# Substitutions in a nanobody against a mycobacterial DUF732 protein

The starting design was a 124-residue nanobody modelled against a DUF732 domain-containing protein from Mycobacterium.

Target: MSCVKWLATSVILLAAALQFATPASADQTDDDFLAALKKHGIVFANRDAAIATGHRVCTGLDADQTPANLVLSLVKDTDLSAHVAGYFFGAAVNSYCPQYRPDTP

Starting nanobody: QVQLQESGGGLVQAGGSLRLSCAASGRTSGLLAEGWFRQAPGKEREFVAAINLLTGKTYDADSVKGRFAISRDNAKNTVYLQMNSLKPEDTAVYYCAAAETARRKFTEELYDYWGQGTQVTVSS

Backbone model:
Amino acid sequence: MSCVKWLATSVILLAAALQFATPASADQTDDDFLAALKKHGIVFANRDAAIATGHRVCTGLDADQTPANLVLSLVKDTDLSAHVAGYFFGAAVNSYCPQYRPDTP
Amino acid sequence: QVQLQESGGGLVQAGGSLRLSCAASGRTSGLLAEGWFRQAPGKEREFVAAINLLTGKTYDADSVKGRFAISRDNAKNTVYLQMNSLKPEDTAVYYCAAAETARRKFTEELYDYWGQGTQVTVSS
């Protein structure tokens, strides 16, 4: 009886934490990404297209494409300037694949 | 994984107007470009208009510039072609197309997804 009550309490606390964090974290990550771009004056006509493009940066890095080639591909695929594409690349890495940020140990 | 369905084609008198619609369904969030092409009988398919979904910039073929306007309703995943001052030479099957890139080349090779086409007939 007591062990079961302890286990139930622990499950409830974990579920509550996951419940409050999960929906806000996903939407907040996208909002933070777009806000970082907006801080540099970069705003897009289609929110979903911008978010999907951000994820494609990370997919490219997962596929061992170099940052230089990805920025070039970004310029070609989106018609953004090289300057804007560079900021876009950095914001996408920071928000969606931070493991690819430069190492700062 | 994207399906495109055109609507709004039909018969119209010269000088009239028509609005084509293209509804996209499936995995549409990765689309970066949508456009319209047309093919008259015995001719190659030609570019009409396109929109960059990321920037909102539009592109028009010289033959329709000032008469046709492409636009998009992002909430409905629907692109439109407003066609004004229609001429008999605008008679064609109109195709909606979409791509996961917005490259400036306005050829068929740019586009990954195609609708089945809708007939527009402009009578004298």
């Amino acid at each position: 009886m007591s062990c079961v009550k302890w286990l139930a309490t622990s499950v409830i606390l974990l579920a509550a934490a996951l419940q409050f964090a999960t929906p806000a974290s996903a939407d907040q990550t996208d909002d933070d990404f777009l806000a970082a771009l907006k801080k540099h004056g970069i705003v897009f006509a289609n929110r979903d297209a911008a978010i999907a493009t951000g994820h494609r940066v990370c997919t490219g890095l997962d596929a061992d494409q170099t940052p230089a080639n990805l920025v070039l591909s970004l310029v070609k695929d989106t018609d953004l300037s090289a300057h804007v594409a560079g900021y876009f690349f950095g914001a996408a890495v920071n928000s969606y694949c931070p493991q690819y940020r430069p190492d700062t140990p | 994984q994207v399906q495109l369905q055109e609507s709004g084609g039909g018969l119209v008198q010269a000088g009239g107007s028509l609005r084509l619609s293209c509804a996209a369904s499936g995995r549409t969030s990765g689309l970066l470009a949508e456009g319209w092409f047309r093919q008259a009988p015995g001719k190659e398919r030609e570019f009409v208009a396109a929109i960059n979904l990321l920037t909102g910039k539009t592109y028009d073929a010289d033959s329709v510039k000032g008469r046709f306007a492409i636009s998009r309703d992002n909430a409905k995943n629907t692109v439109y072609l407003q066609m004004n001052s229609l001429k008999p030479e605008d008679t064609a099957v109109y195709y909606c197309a979409a791509a996961e890139t917005a490259r400036r080349k306005f050829t068929e090779e740019l586009y990954d997804y195609w609708g089945q086409g809708t007939q527009v007939t402009v009578s004298s």

Numbering is sequential along each chain, without an antibody scheme. In CDR2, L54 lay against target F44, A49, A50, T78 and L80 and shared a backbone hydrogen bond with target A45, while N52 bonded to the target T78 backbone. Framework N74 engaged target A45 and N46. CDR3 reached target R56, D77 and D79 through hydrogen bonds and salt bridges.

All structures and binding changes came from computational prediction of each variant's interface, not from measurement. Each mutant was compared with its parent, the best design at that point, which was retained unless stated otherwise. Substitutions always refer to the nanobody.

## Mutant 1: L54Q and E100F

L54 occupied the largely nonpolar patch around target F44, and the E100 backbone bonded to target R56. L54Q with E100F was evaluated for binding, and the prediction was strongly unfavorable. No reliable pose emerged. A polar amide may suit that patch poorly, although the pair did not isolate this effect.

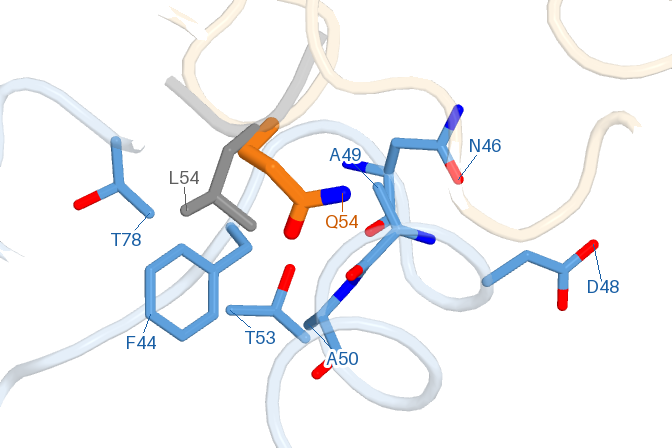
L54Q overlaid on the parent's pose near target F44, A49 and T78, with the old side chain gray, the new one orange and target residues blue. In every panel, a dashed line is a polar contact in that particular model; the description keeps to bonds found in a majority of the models.

## Mutant 2: S29Y and L53V

S29 in CDR1 grazed target D48, A49 and A52, while L53 in CDR2 skimmed target A45, N46 and A49. Our calculations indicated that S29Y with L53V favored complex formation, and this mutant became the parent. Y29 remained peripheral, but V53 settled against target N46, and nanobody R103 against target K76. The shorter valine may have fitted this target loop more closely.

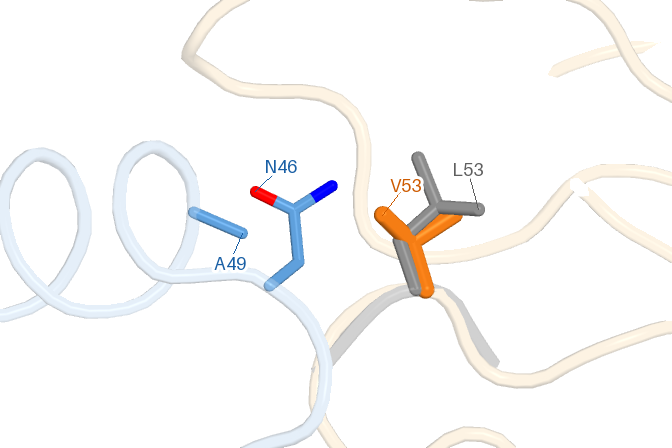
L53V beside target N46 and A49.

## Mutant 3: Y29S and R104S

Y29 only brushed target D48, A49 and A52, and R104 in CDR3 no longer held a persistent contact. The Y29S/R104S variant was predicted to bind better than the parent and replaced it. Neither serine gained an interaction, leaving the improvement unexplained by contacts. With position 29 restored, the design carried L53V and R104S.

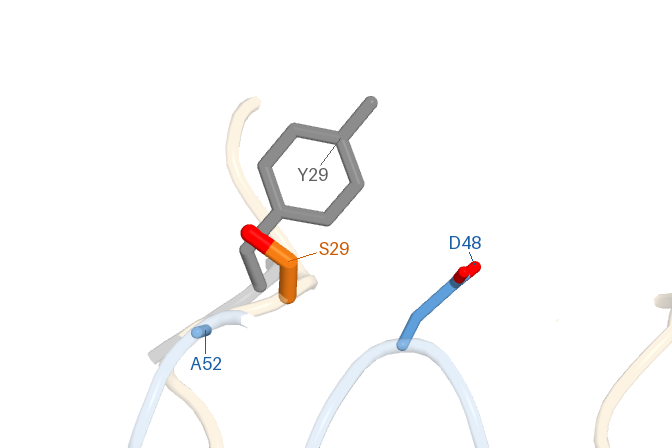
Y29S beside target D48 and A52.

## Mutant 4: T55D and A102S

T55 in CDR2 lightly touched target A45, T78 and L80; A102 in CDR3 rested on target T78 and shared a backbone bond with target D77. The computed effect of T55D with A102S on binding was strongly unfavorable. S102 added hydrogen bonds but lost the packing on target T78, and nanobody N52 switched from target T78 to D79. D55 grazed only target A45. New polar contacts apparently did not compensate for a looser fit around target T78.

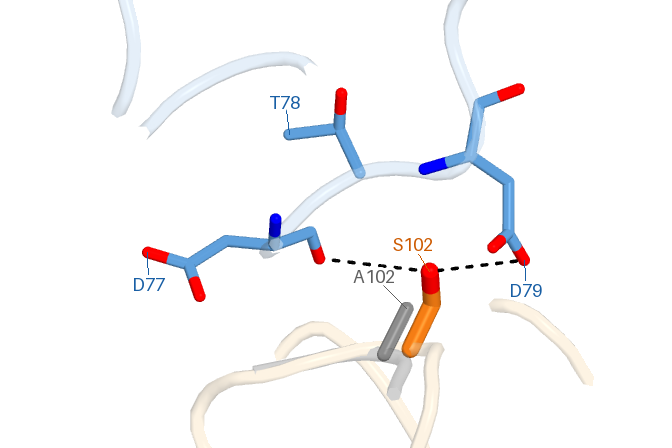
A102S beside target D77, T78 and D79.

## Mutant 5: S29N and L54T

S29 sat at the interface margin near target D48, and L54 covered the nonpolar patch. Calculations indicated that S29N with L54T strongly disfavored association. The nanobody could not be placed with confidence, possibly because threonine was too short and polar to replace leucine.

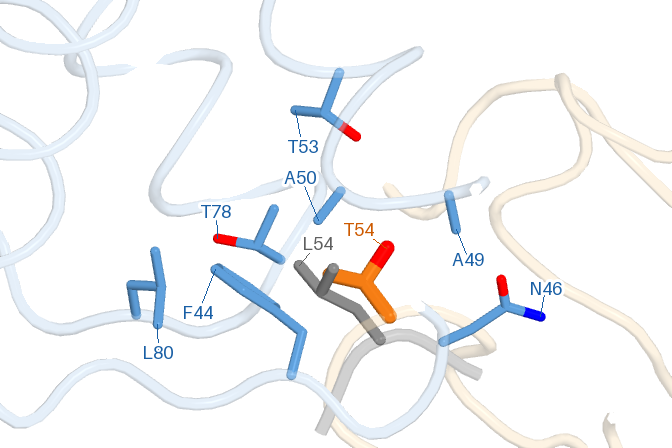
L54T among target F44, A49, A50, T78 and L80.

## Mutant 6: S29D and N52R

S29 bordered target D48, A49 and A52, and nanobody N52 bonded to the target T78 backbone. The S29D/N52R variant was modelled as a far worse binder than the parent. D29 packed against target A52 and R52 formed a salt bridge with target D79, but nanobody K105 lost its own bridge to that aspartate, and T101 lost its packing on target D77. The arginine may have displaced existing CDR3 interactions.

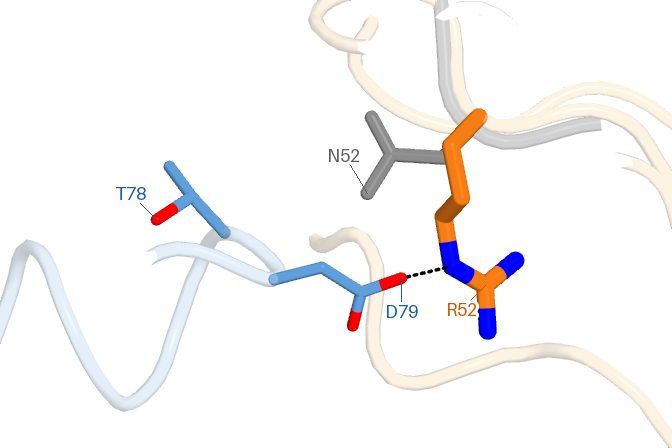
N52R beside target T78 and D79.

## Mutant 7: G30R and L32A

In CDR1, G30 just reached target R56, and L32 leaned on target D77. When G30R with L32A was evaluated, the binding prediction was highly unfavorable. R30 pressed against the likewise positive target R56, A32 scarcely reached target D77, and nanobody V53 and T101 lost their packing. Charge repulsion and lost bulk could both have contributed.

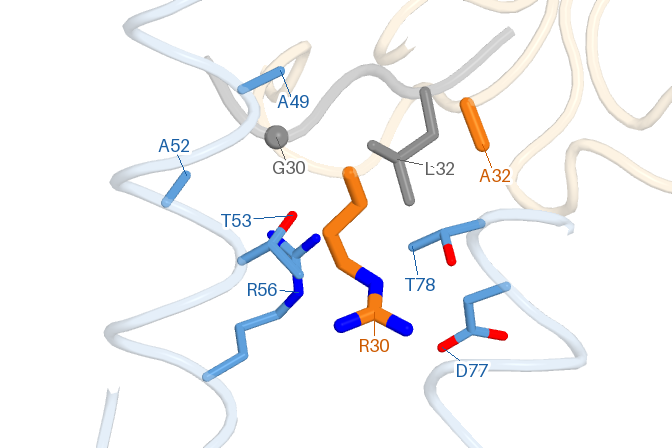
L32A and G30R near target T53, R56 and D77.

## Mutant 8: S29D and L54T

S29 made glancing contact around target D48, whereas L54 nestled between target F44, A50 and L80. Our calculations showed S29D with L54T greatly disfavoring complex formation. No dependable pose was obtained, as in mutant 5, suggesting the shared L54T as the likelier cause.

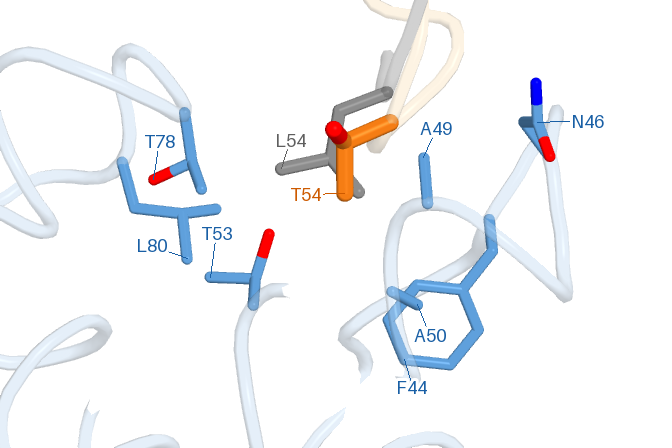
L54T near target F44, A50 and L80.

## Mutant 9: L54S and R103I

L54 filled the nonpolar patch, while R103 in CDR3 only skirted target K76 and D77 in this parent. The L54S/R103I variant was expected to bind far less well than the parent. Its placement was uncertain, but serine would offer little of leucine's hydrophobic surface.

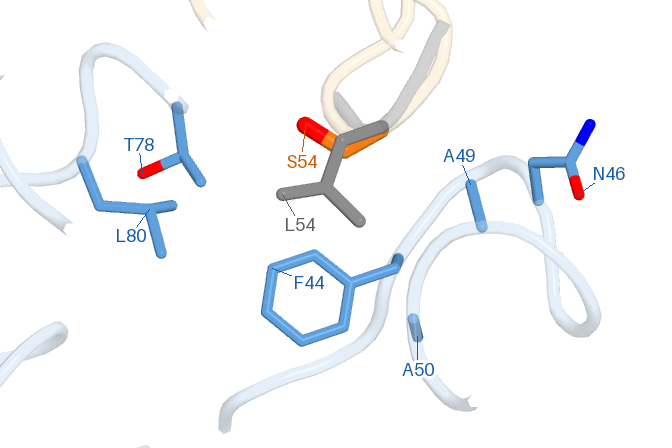
L54S overlaid on the parent's pose near target F44, A49 and L80.

## Mutant 10: L32F and L54K

L32 lay against target D77, and L54 against the patch around target F44. L32F with L54K was assessed, and the predicted effect on binding was severely unfavorable. No trustworthy arrangement resulted. Burying a lysine charge would probably be costly, and the rigid phenylalanine may also have fitted poorly.

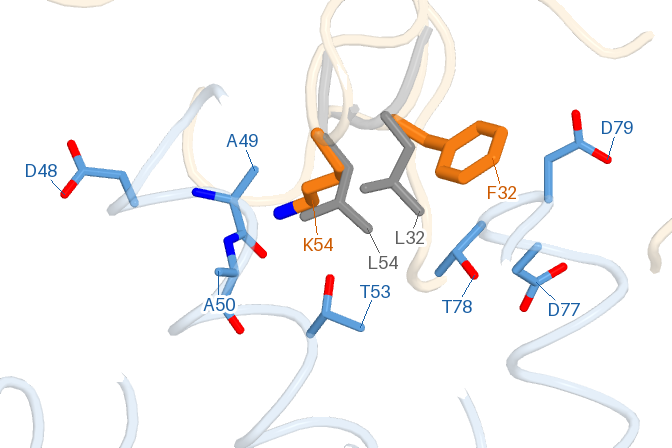
L54K and L32F overlaid on the parent's pose near target A49, A50, D77 and T78.

## Mutant 11: G30P and L32M

G30 brushed target R56, and L32 rested on target D77. By our calculations, G30P with L32M strongly disfavored the complex. P30 packed against target A52 and M32 against target T78; nanobody L54 gained a backbone bond to target N46, but T101 lost its packing on target D77. Proline may have reshaped CDR1 at the expense of the fit around that aspartate.

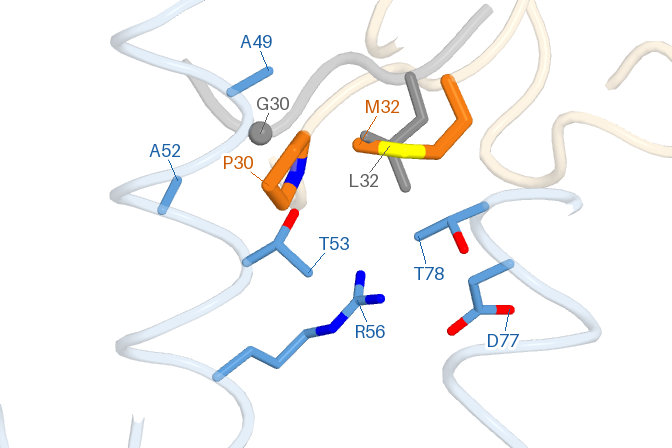
L32M and G30P near target A52, R56, D77 and T78.

## Mutant 12: E100F and T107R

In CDR3, E100 made only marginal contact with target R56, and T107 had no stable partner. The E100F/T107R variant was a better predicted binder than the parent and was carried forward. F100 bonded to target R56 through its backbone, which does not require an aromatic ring, and R107 made no lasting contact. Both substitutions made CDR3 more positive, perhaps complementing target D77 and D79. Tolerance of E100F here also pointed toward L54Q as the liability in mutant 1.

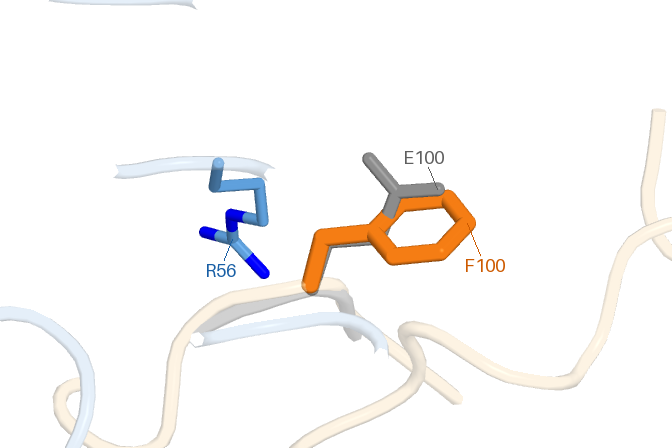
E100F beside target R56.

## Mutant 13: L32A and L54V

L32 still contacted target D77, and L54 the nonpolar patch. Evaluation of L32A with L54V gave a strongly unfavorable binding prediction. No pose could be assigned confidently. Both replacements were nonpolar but smaller, suggesting that hydrophobicity without reach was insufficient at one or both sites.

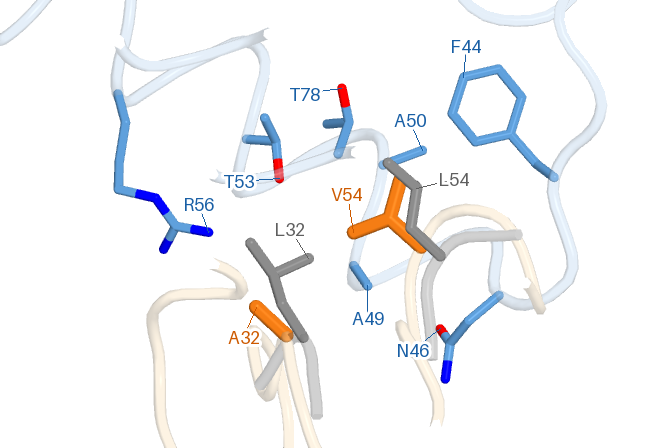
L54V and L32A near target F44, A49, T53 and T78.

## Mutant 14: L31Q and A102S

L31 in CDR1 grazed target A49, while A102 bonded to the target D77 backbone and sat on target T78. Calculations indicated that L31Q with A102S greatly disfavored association. Q31 stayed peripheral. S102 kept alanine's contacts and added bonds to the target backbone, but nanobody Y59 and K105 both lost their hold on target D79. As in mutant 4, the hydroxyl may have disturbed neighboring interactions, though A102S was never tested alone.

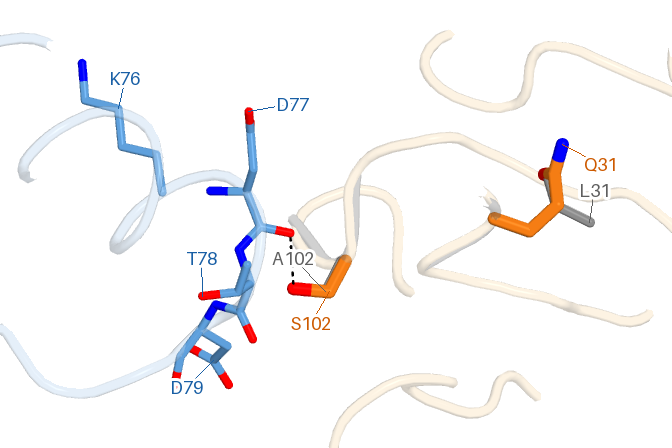
A102S and L31Q with target K76, D77, T78 and D79.

## Mutant 15: V53Y and G56Y

In CDR2, V53 packed against target N46, and G56 lightly touched target A45. The V53Y/G56Y variant was computed to be a much poorer binder than the parent. Without a reliable pose the cause remained unclear, though bulky rings could have crowded the loop carrying L54.

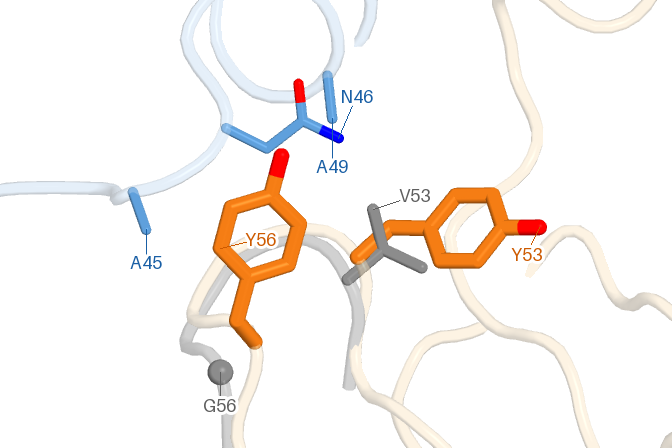
V53Y and G56Y near target A45, N46 and A49.

## Mutant 16: L32A and T101A

L32 and CDR3 residue T101 both lay against target D77, with T101 also hydrogen bonding to it. The modelled effect of L32A with T101A on binding was highly unfavorable. Both alanines scarcely reached the aspartate; nanobody V53 also lost its packing on target N46, and F100 its bond to target R56. Truncation around target D77 seemingly loosened the wider interface.

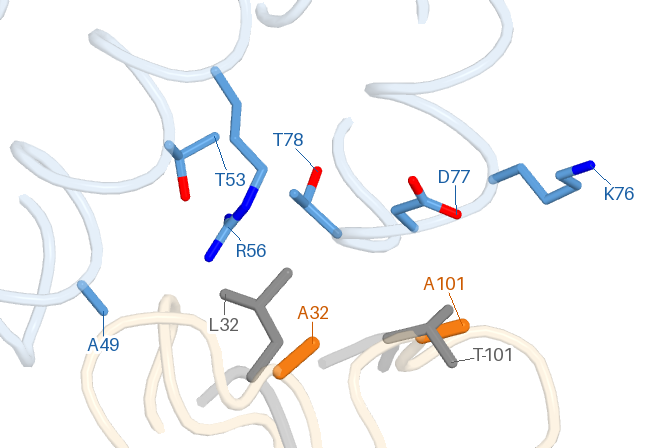
L32A and T101A near target R56, K76, D77 and T78.

## Mutant 17: L54P and T55N

L54 covered the nonpolar patch and bonded to the target A45 backbone, while T55 skimmed target A45, T78 and L80. The L54P/T55N variant was predicted to bind far worse than the parent. No credible pose was found. Proline lacks leucine's reach and a backbone NH, and may have distorted CDR2.

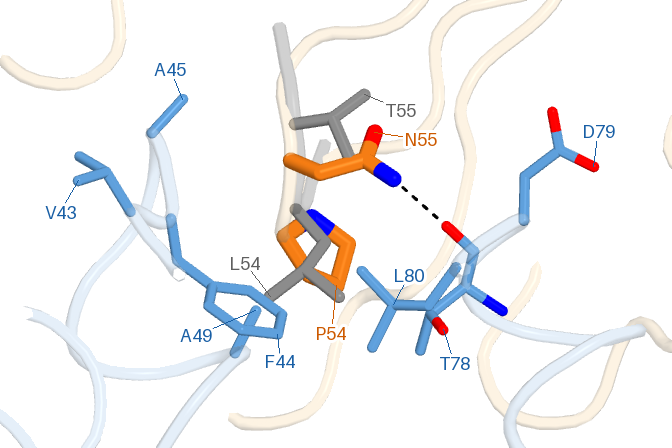
L54P and T55N near target F44, A45, T78 and L80.

## The final design and what the target favored

The best design was mutant 12, carrying L53V, E100F, R104S and T107R. Its interface was modelled with confidence, and it was predicted to bind far better than the starting nanobody.

Final nanobody: QVQLQESGGGLVQAGGSLRLSCAASGRTSGLLAEGWFRQAPGKEREFVAAINVLTGKTYDADSVKGRFAISRDNAKNTVYLQMNSLKPEDTAVYYCAAAFTARSKFREELYDYWGQGTQVTVSS

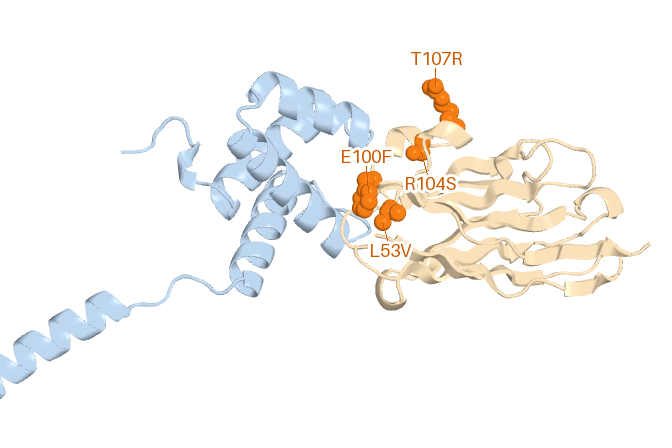
The final complex, with the target pale blue, the nanobody pale orange and side chains differing from the start as orange spheres.

Because substitutions came in pairs, preferences at individual positions remained inferences. The predictions most consistently favored leucine at nanobody position 54, spanning target F44, A49, A50, T78 and L80. Around it, they favored a compact V53 against target N46, with the amides of N52 and N74 bonding to the target backbone.

The other main site was the acidic stretch from target D77 to D79. The favored design met target D77 with aliphatic L32 and the hydroxyl-bearing T101, target T78 with a small nonpolar A102, and target D79 with a hydrogen bond from Y59 and the positive charge of K105. Nearby, R103 lay against target K76, and the backbones of G30 and F100 bonded to target R56.

Overall, the predictions favored preserving this core while adjusting its margins. They argued against shortening L54 or making it polar or charged, replacing L32, placing arginine or proline at position 30, adding bulk to CDR2, and gaining hydrogen bonds or salt bridges at the cost of established contacts with target D77, T78 and D79.